# Antibody mutations at the cysteine loop of a heavy-metal-associated domain

The most distinctive residue in this site is an exposed aspartate sitting just ahead of a CxxC motif, with more acidic side chains on either side of it. The target is a bacterial heavy-metal-associated domain-containing protein, and the binder is an antibody Fv. All structures and effects described here come from calculation, and none has been measured in the lab.

Target sequence: MKKSYKIEVDCANCANLVENAARKVSGVKTLTISFMTQKMKIEYEDDVHPEEVLKEIIRVAKRIEPDFNVL

Starting Fv: VH: EVKLVESGGGLVQPGGSLRLACATSGFPFSDYAMSWVRQPPGKALEWLGFIRSKAQGETTEYSASVKGRFTISRDNSQSSLYLQMNTLRAEDSATYYCARGSERRPLRFAYWGQGTLVTVSA VL: DIVMTQSPSSLAVSAGEKVTMNCKSSQSLFDDDDDENYLAWYQQKPGQSPKLLIYWASIRKSGVPDRFTGSGSGTDFALTISSVQAEDLAVYYCKQALSGVTFGGGTKLEIK

The two are predicted to dock like this:
Amino acid sequence: MKKSYKIEVDCANCANLVENAARKVSGVKTLTISFMTQKMKIEYEDDVHPEEVLKEIIRVAKRIEPDFNVL
Amino acid sequence: EVKLVESGGGLVQPGGSLRLACATSGFPFSDYAMSWVRQPPGKALEWLGFIRSKAQGETTEYSASVKGRFTISRDNSQSSLYLQMNTLRAEDSATYYCARGSERRPLRFAYWGQGTLVTVSA
Amino acid sequence: DIVMTQSPSSLAVSAGEKVTMNCKSSQSLFDDDDDENYLAWYQQKPGQSPKLLIYWASIRKSGVPDRFTGSGSGTDFALTISSVQAEDLAVYYCKQALSGVTFGGGTKLEIK
Repeated sequence: MKKSYKIEVDCANCANLVENAARKVSGVKTLTISFMTQKMKIEYEDDVHPEEVLKEIIRVAKRIEPDFNVL
Repeated sequence: EVKLVESGGGLVQPGGSLRLACATSGFPFSDYAMSWVRQPPGKALEWLGFIRSKAQGETTEYSASVKGRFTISRDNSQSSLYLQMNTLRAEDSATYYCARGSERRPLRFAYWGQGTLVTVSA
Repeated sequence: DIVMTQSPSSLAVSAGEKVTMNCKSSQSLFDDDDDENYLAWYQQKPGQSPKLLIYWASIRKSGVPDRFTGSGSGTDFALTISSVQAEDLAVYYCKQALSGVTFGGGTKLEIK
């Protein structure tokens, strides 16, 4: 299942670091972050709860970049 | 913890020059765009300009009110932002703030310094 | 340049009252590519630096009480405080960031 999220991230390097870390979260098949468009696109694995996976993605992201936000 | 601390304010005569500094800590300074904003006593906030991140070439933009007189620069090795003010006028008297905004555009100034007071008086 | 006009310039209310203050821009702040309005609201309490309240016209910054609501689109925007508290004594500024940066003239809120 694919979903696109509007995000807030204030620096391009921050976006890259969050992207790399979020790709490793269990339940993520693919994940991209675009600093220029301020969007995060996620393809979830089958048989996962996207909302639970997203909460973990946000937790991991905020540990790297506290000002990261999903809008 | 993100911290911004301005310094270098003081009393200066019209036509004089002054250099302000903004010392930063708690974030990867070179990755962020930085702005200067001023506020004359009892008056509204006025954005002066910004300098882009290292990755964006550290290019600058200025408001019309200060273009040609003020220069924004940064020293990424010292995590410091600077404002060189030349040809100062009485209307430049204000508290000067530095603020961190988005590298992409300065929509959300989530972090501000305490300000430094500049008084231009004969 | 985009001109930002705030109204009223000042107002005084009793604690617990609802207030709405307005911000108008000389041109639309809506960006088709981002599908958002480049408008933010700041609070400045006496003797303090400005504090970000609202960005993207309606998104509260983390830690801002939910009594603060941003609304509007295009050229007409509002900040509403649903039940004013004593600590809300401040000047409120709107700011556009679509083309350069421009602050409004501010609205001073006083508590009777």

HC and LC mark the antibody's heavy and light chains, each numbered sequentially from its first residue. Each mutant is built on and compared with the working design, meaning the best one so far.

In the starting model, HC CDR-H3 runs along that aspartate, target D10, and reaches target E8, F35 and D67. HC CDR-H1 lies against the cysteines, target C11 and C14. The LC covers target K6, E8, N69 and L71.

## LC Y55R

LC Y55R is predicted to impair binding severely. This framework tyrosine rests against target E8 and hydrogen bonds to target N69. Arginine might seem a natural partner for a glutamate, but the mutant has no reliable docked structure. The likely lesson is that a flexible cation cannot stand in for the flat ring and its hydroxyl here.

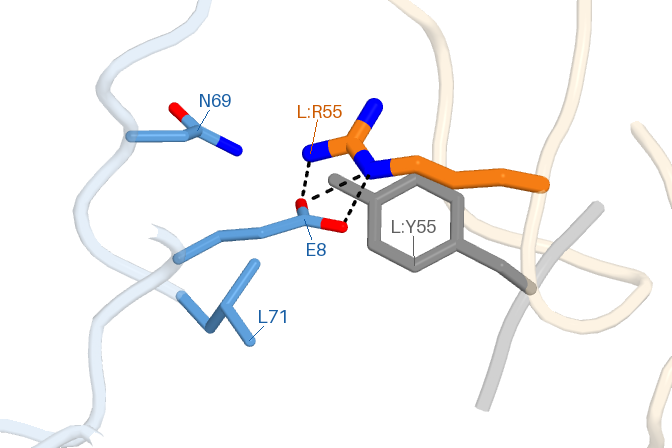
LC Y55R near target E8, N69 and L71, with the old side chain in gray, the new one in orange and target residues in blue. Dashes in these pictures mark polar contacts in a single prediction; the text goes by what most predictions agree on, which may be fewer bonds.

## HC Y32G

With HC Y32G, the modelled interaction gets much weaker. The CDR-H1 tyrosine lies across target D10, C11 and C14 and hydrogen bonds to target E65. Glycine removes the whole side chain and probably loosens the loop too, and the complex can no longer be placed with confidence.

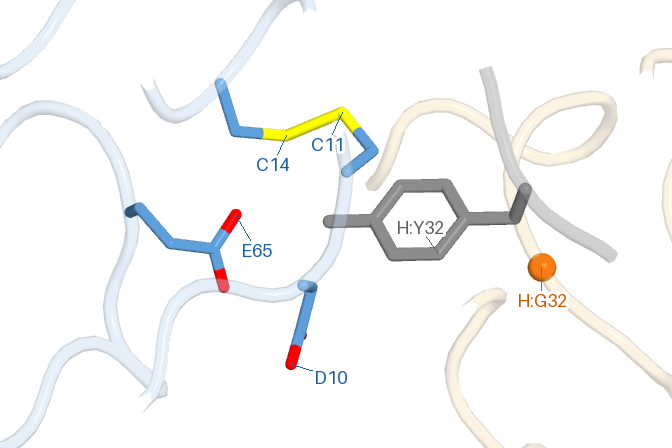
HC Y32G beside target D10, C11, C14 and E65.

## HC D31N, HC E103Y and LC Y55R

Combining HC D31N, HC E103Y and LC Y55R is strongly disfavored by the calculation. HC D31 normally touches target C11 and N13. HC E103, in CDR-H3, pairs its backbone with that of target D10, hydrogen bonds to the backbone of target A12, and leans on target C11 and F35.

No dependable binding mode emerges. Since LC Y55R does that much damage alone, this mutant says little about either HC mutation.

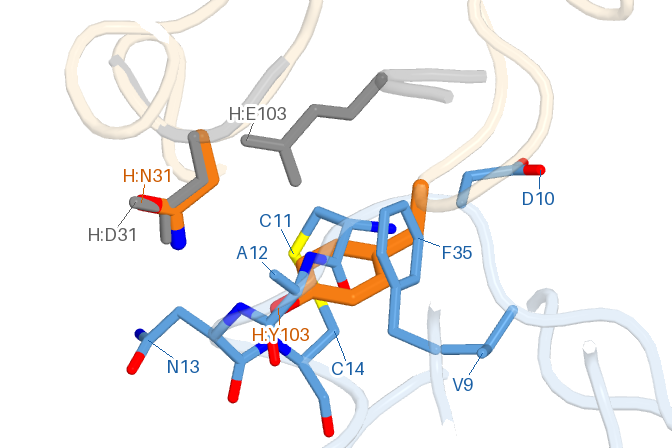
HC E103Y and HC D31N, overlaid on the earlier design's pose near target D10 to C14 and F35.

## LC K61Y

LC K61Y is expected to enhance affinity. The CDR-L2 lysine has no persistent contact with the target, whereas tyrosine lies against target D67 and hydrogen bonds to it. HC R108 also gains packing against that aspartate.

Lysine has the complementary charge, but the stiffer tyrosine seems better able to hold a donor in the right place while burying some surface. LC Y61 joins the working design.

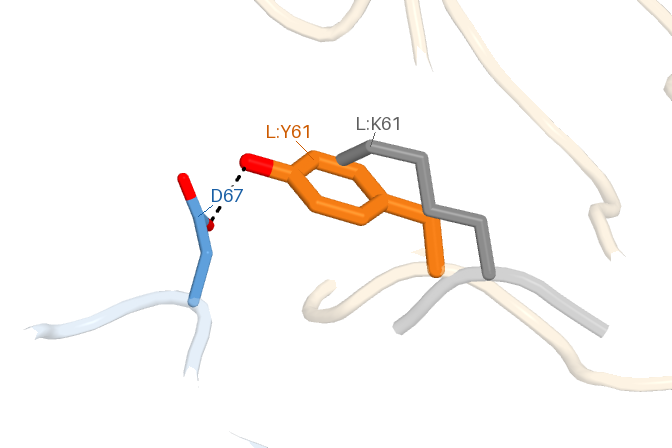
LC K61Y next to target D67.

## LC I59T

The calculation disfavors LC I59T. Isoleucine at this CDR-L2 position makes a hydrophobic contact with target L71, the last residue of the chain. The smaller, more polar threonine only grazes target N69 and L71, so the cost probably comes from lost nonpolar packing. LC I59 stays.

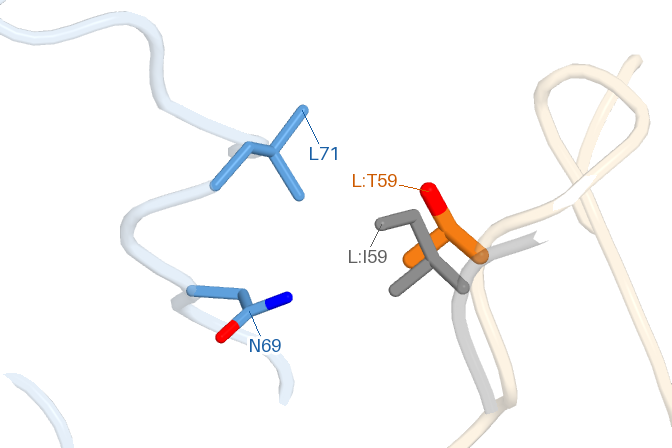
LC I59T near target N69 and L71.

## HC D31N

On its own, HC D31N is expected to reduce affinity. Asparagine keeps the aspartate's packing against target C11 and N13, as well as the hydrogen bond to N13. Across the interface, LC E36 stops packing against target K6. The local contacts do not explain the result, and the aspartate is retained.

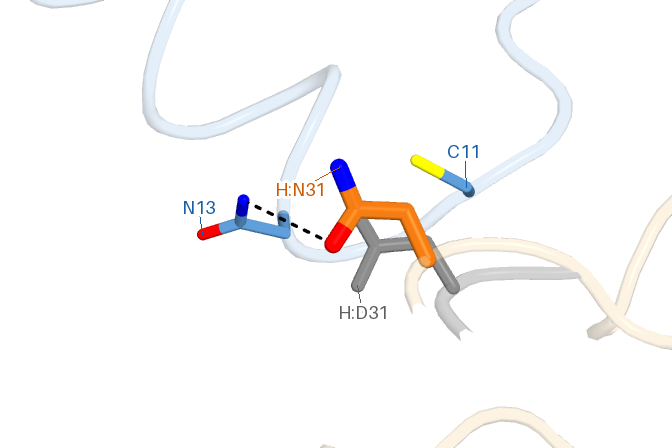
HC D31N beside target C11 and N13.

## HC R105H

HC R105H is predicted to impair binding sharply. This CDR-H3 arginine has no lasting target contact, yet the histidine mutant yields no trustworthy complex. Contacts offer no explanation, though an indirect effect on the loop's shape or charge in this background is possible.

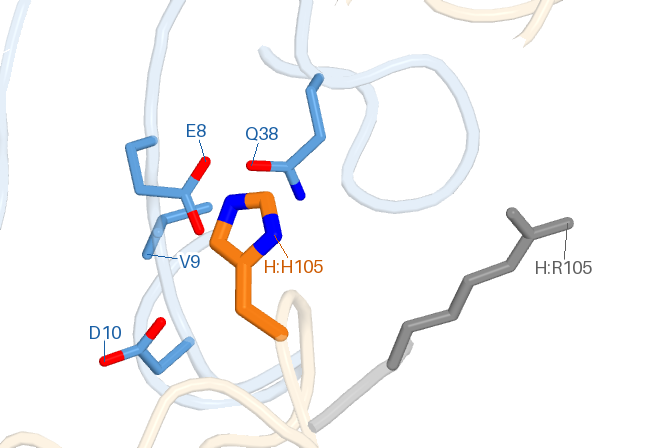
HC R105H, overlaid on the earlier design's pose near target E8, V9, D10 and Q38.

## LC E36D

The modelled interaction gets stronger with LC E36D. In CDR-L1, glutamate and aspartate both form a salt bridge with target K6, so the charge pair survives shortening of the side chain. Meanwhile HC S102 gains a hydrogen bond to the backbone of target D10.

The shorter acid may hold the lysine with less loss of flexibility, or let the Fv settle a little differently. LC D36 is carried forward.

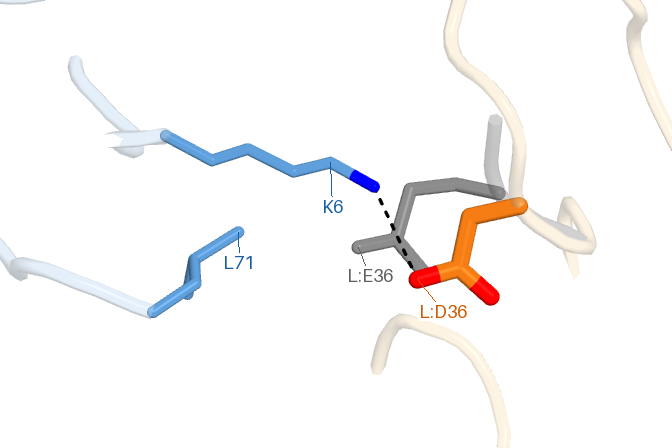
LC E36D with target K6 and L71.

## HC R105H, HC P106L and LC S99D

Together, HC R105H, HC P106L and LC S99D are predicted to improve binding. HC H105 now hydrogen bonds to target E8. Neither HC 106 in CDR-H3 nor LC 99 in CDR-L3 contacts the target consistently, before or after. Elsewhere in CDR-H3, HC R100 gains a salt bridge to target D10, and HC R104 gains a hydrogen bond to the backbone of target M36.

This is the same histidine that fares so poorly as a single mutation. Replacing the neighboring proline could let the loop rearrange, but LC S99D arrives at the same time, and the background now includes LC D36. No one mutation can take the credit, and all three enter the working design.

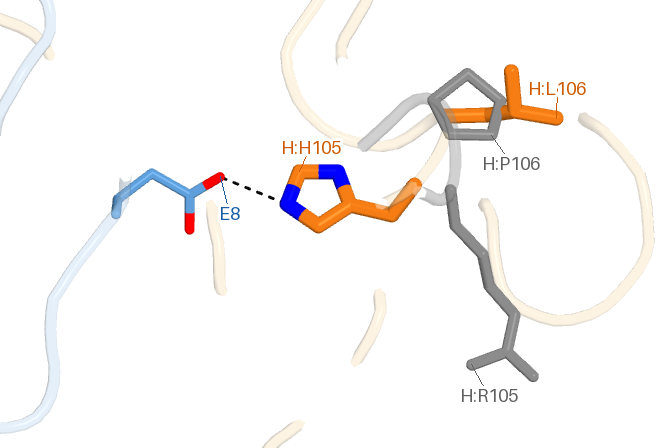
HC R105H and HC P106L, shown with target E8.

## HC Y111V, LC D36F and LC I59S

The combination of HC Y111V, LC D36F and LC I59S is expected to reduce affinity substantially. At the end of CDR-H3, valine loses the tyrosine's packing and hydrogen bond with target D67. LC F36 trades the salt bridge to target K6 for packing against target L71, while LC S59 hardly reaches that leucine.

The backbone hydrogen bonds from LC D34 and D35 to target K6 also disappear, as does the salt bridge between HC R100 and target D10. The new hydrophobic contact apparently cannot pay for all this, though the blame cannot be divided among the mutations.

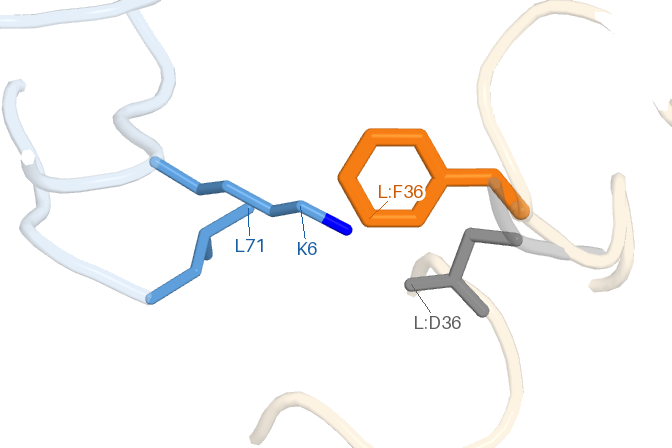
LC D36F near target K6 and L71.

## HC D31T, HC S102K and HC R108H

HC D31T, HC S102K and HC R108H make the modelled interaction far weaker. In the working design, HC D31 hydrogen bonds to target N13 and HC S102 fits against target D10. HC R108 spans the acidic patch, touching target E8, forming a salt bridge with D10 and hydrogen bonding to the backbone of D67.

The mutant has no convincing docked arrangement. Histidine lacks arginine's reach and dependable charge, and lysine may be too long for the serine's place, but neither is tested separately.

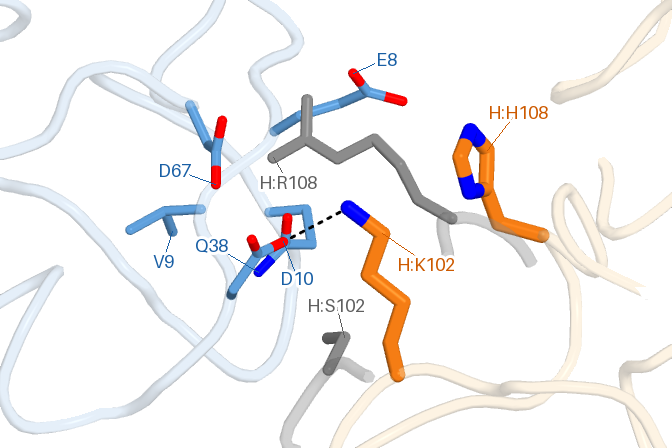
HC S102K and HC R108H among target E8, V9, D10, Q38 and D67.

## HC Y32N, HC E103I and LC D36E

The calculation heavily disfavors HC Y32N with HC E103I and LC D36E. The first removes the ring that covers the target cysteines, the second removes a carboxylate suited to accepting a hydrogen bond from the backbone of target A12, and the third undoes an earlier gain at target K6.

The resulting pose is too uncertain to read contacts from. Weakening both residues that touch target C11 from these positions plausibly contributes.

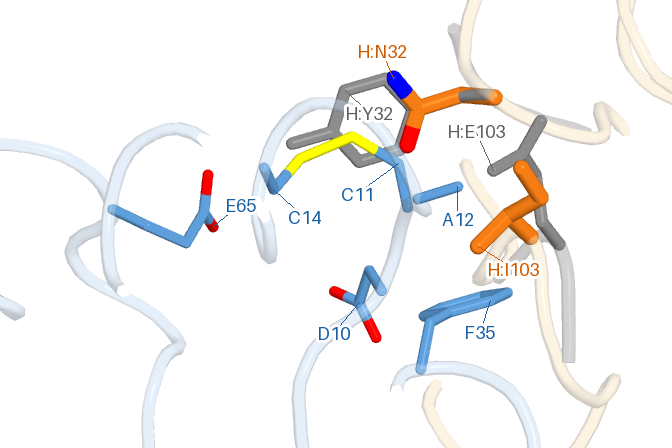
HC E103I and HC Y32N, overlaid on the earlier design's pose near target D10, C11, A12, C14, F35 and E65.

## HC S102T

HC S102T is predicted to impair binding. Threonine still sits against target D10 but loses the serine's hydrogen bond to its backbone. HC Y32 also loses contact with target C11, and LC Y55 with target L71. The added methyl group probably turns the hydroxyl away or nudges a tight fit, so serine stays.

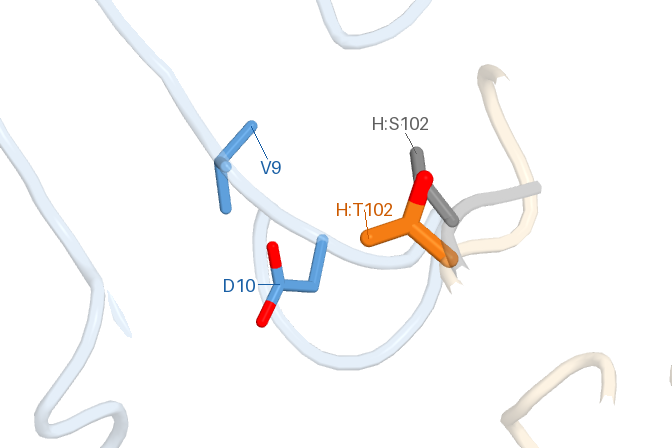
HC S102T against target V9 and D10.

## HC Y32H, HC H105Y and HC A110E

A large drop in affinity is expected from HC Y32H, HC H105Y and HC A110E together. HC H32 keeps contact with target C11 but gives up D10, C14 and the hydrogen bond to E65. HC Y105 rests on target Q38 and no longer bonds to E8. HC E110 replaces a noncontacting CDR-H3 alanine and brings negative charge close to target D10 and D67.

HC R108 gains a salt bridge to target E8 and HC D31 gains packing on target N13, but other contacts go, including the hydrogen bond from HC S102 to target D10. Both charge repulsion and poorer coverage of the cysteines are plausible causes.

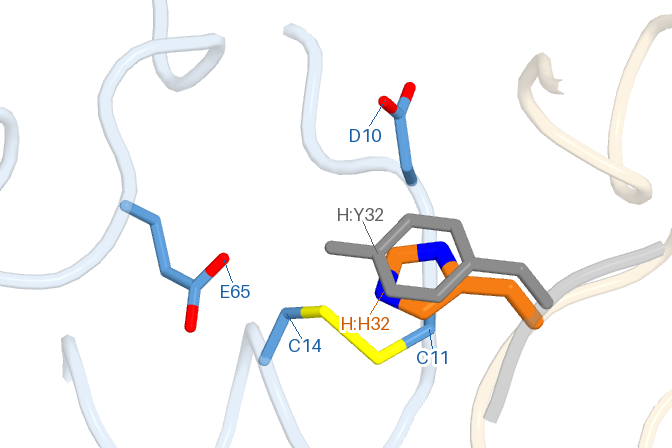
HC Y32H beside target D10, C11, C14 and E65.

## HC Y32N

With HC Y32N alone, the modelled interaction gets weaker. Asparagine only brushes target D10, leaving the tyrosine's contacts with target C11, C14 and E65 unmade. The backbone hydrogen bond from LC D35 to target K6 is lost too.

Glycine, histidine and asparagine all appear in poorer mutants at this position, which suggests that it needs tyrosine's broad ring and long reach. The milder loss here also implies that the earlier triple mutant containing HC Y32N suffers from its other mutations as well.

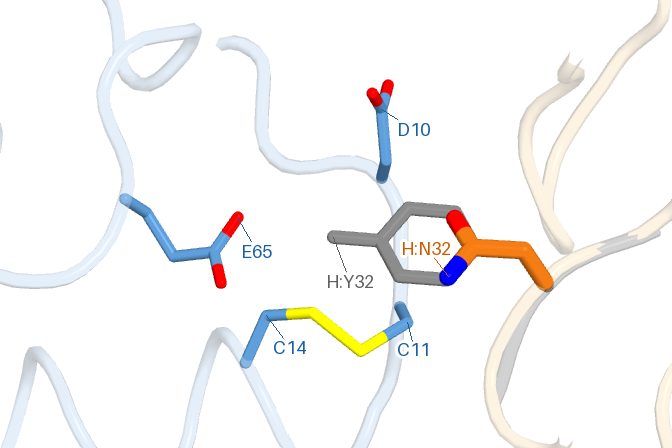
HC Y32N near target D10, C11, C14 and E65.

## HC S102D

HC S102D is strongly disfavored by the calculation. Aspartate still lies against target D10, but the backbone hydrogen bond is gone and its carboxylate sits close to those of target E8 and D10. HC Y32 again loses contact with target C11. Threonine causes similar contact losses at a smaller cost, so the extra penalty probably reflects like-charge repulsion.

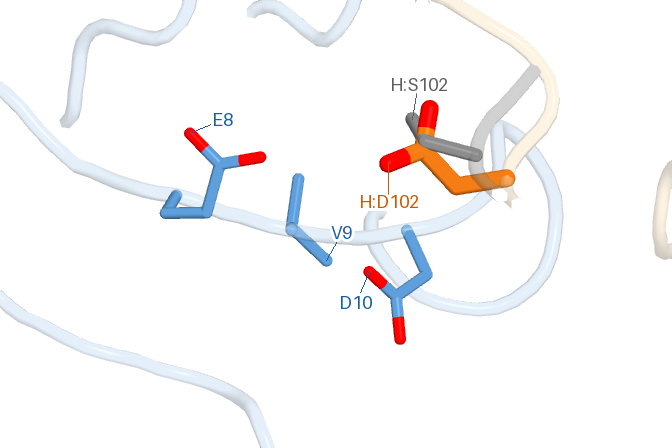
HC S102D beside target E8, V9 and D10.

## The resulting design and what the target wants

The best design carries HC R105H, HC P106L, LC E36D, LC K61Y and LC S99D. Its modelled interface is confident, and it is predicted to bind much better than the starting Fv.

Final Fv: VH: EVKLVESGGGLVQPGGSLRLACATSGFPFSDYAMSWVRQPPGKALEWLGFIRSKAQGETTEYSASVKGRFTISRDNSQSSLYLQMNTLRAEDSATYYCARGSERHLLRFAYWGQGTLVTVSA VL: DIVMTQSPSSLAVSAGEKVTMNCKSSQSLFDDDDDDNYLAWYQQKPGQSPKLLIYWASIRYSGVPDRFTGSGSGTDFALTISSVQAEDLAVYYCKQALDGVTFGGGTKLEIK

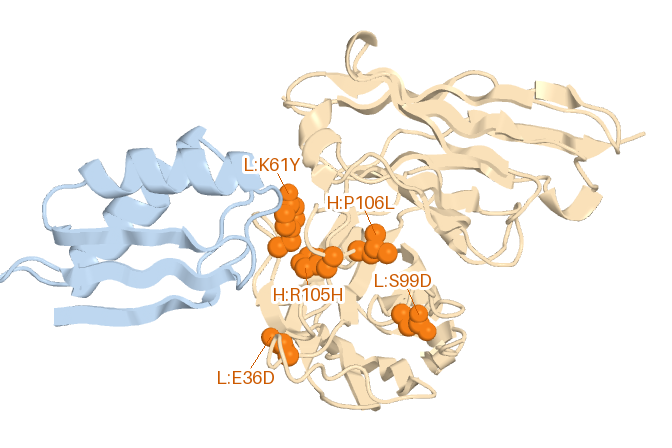
The whole final complex, with the target in pale blue, the Fv in pale orange and side chains that differ from the start as orange spheres.

The predictions favor meeting target E8, D10 and D67 with well-placed cations and hydrogen bond donors. HC R100 and R108 supply the charge, HC Y111 and LC Y61 flank D67, and LC Y55 and W56 meet E8. HC H105 also reaches E8, but is favored only in the company of the other mutations. HC 102 does best as a small, neutral serine that can bond to the D10 backbone.

At the cysteine motif, the models prefer tyrosine at HC 32 and aspartate at HC 31. HC E103 sits against the same stretch, although it is never tested alone. On the LC side, they favor a short acid at LC 36 for target K6 and a hydrophobic residue at LC 59 for target L71.

The calculations argue against placing carboxylates beside the acidic patch, shrinking HC Y32 or LC I59, or adding bulk at HC 102. They also caution against choosing by charge alone: at both LC 55 and LC 61, tyrosine is favored over a cation, even beside an acidic target residue.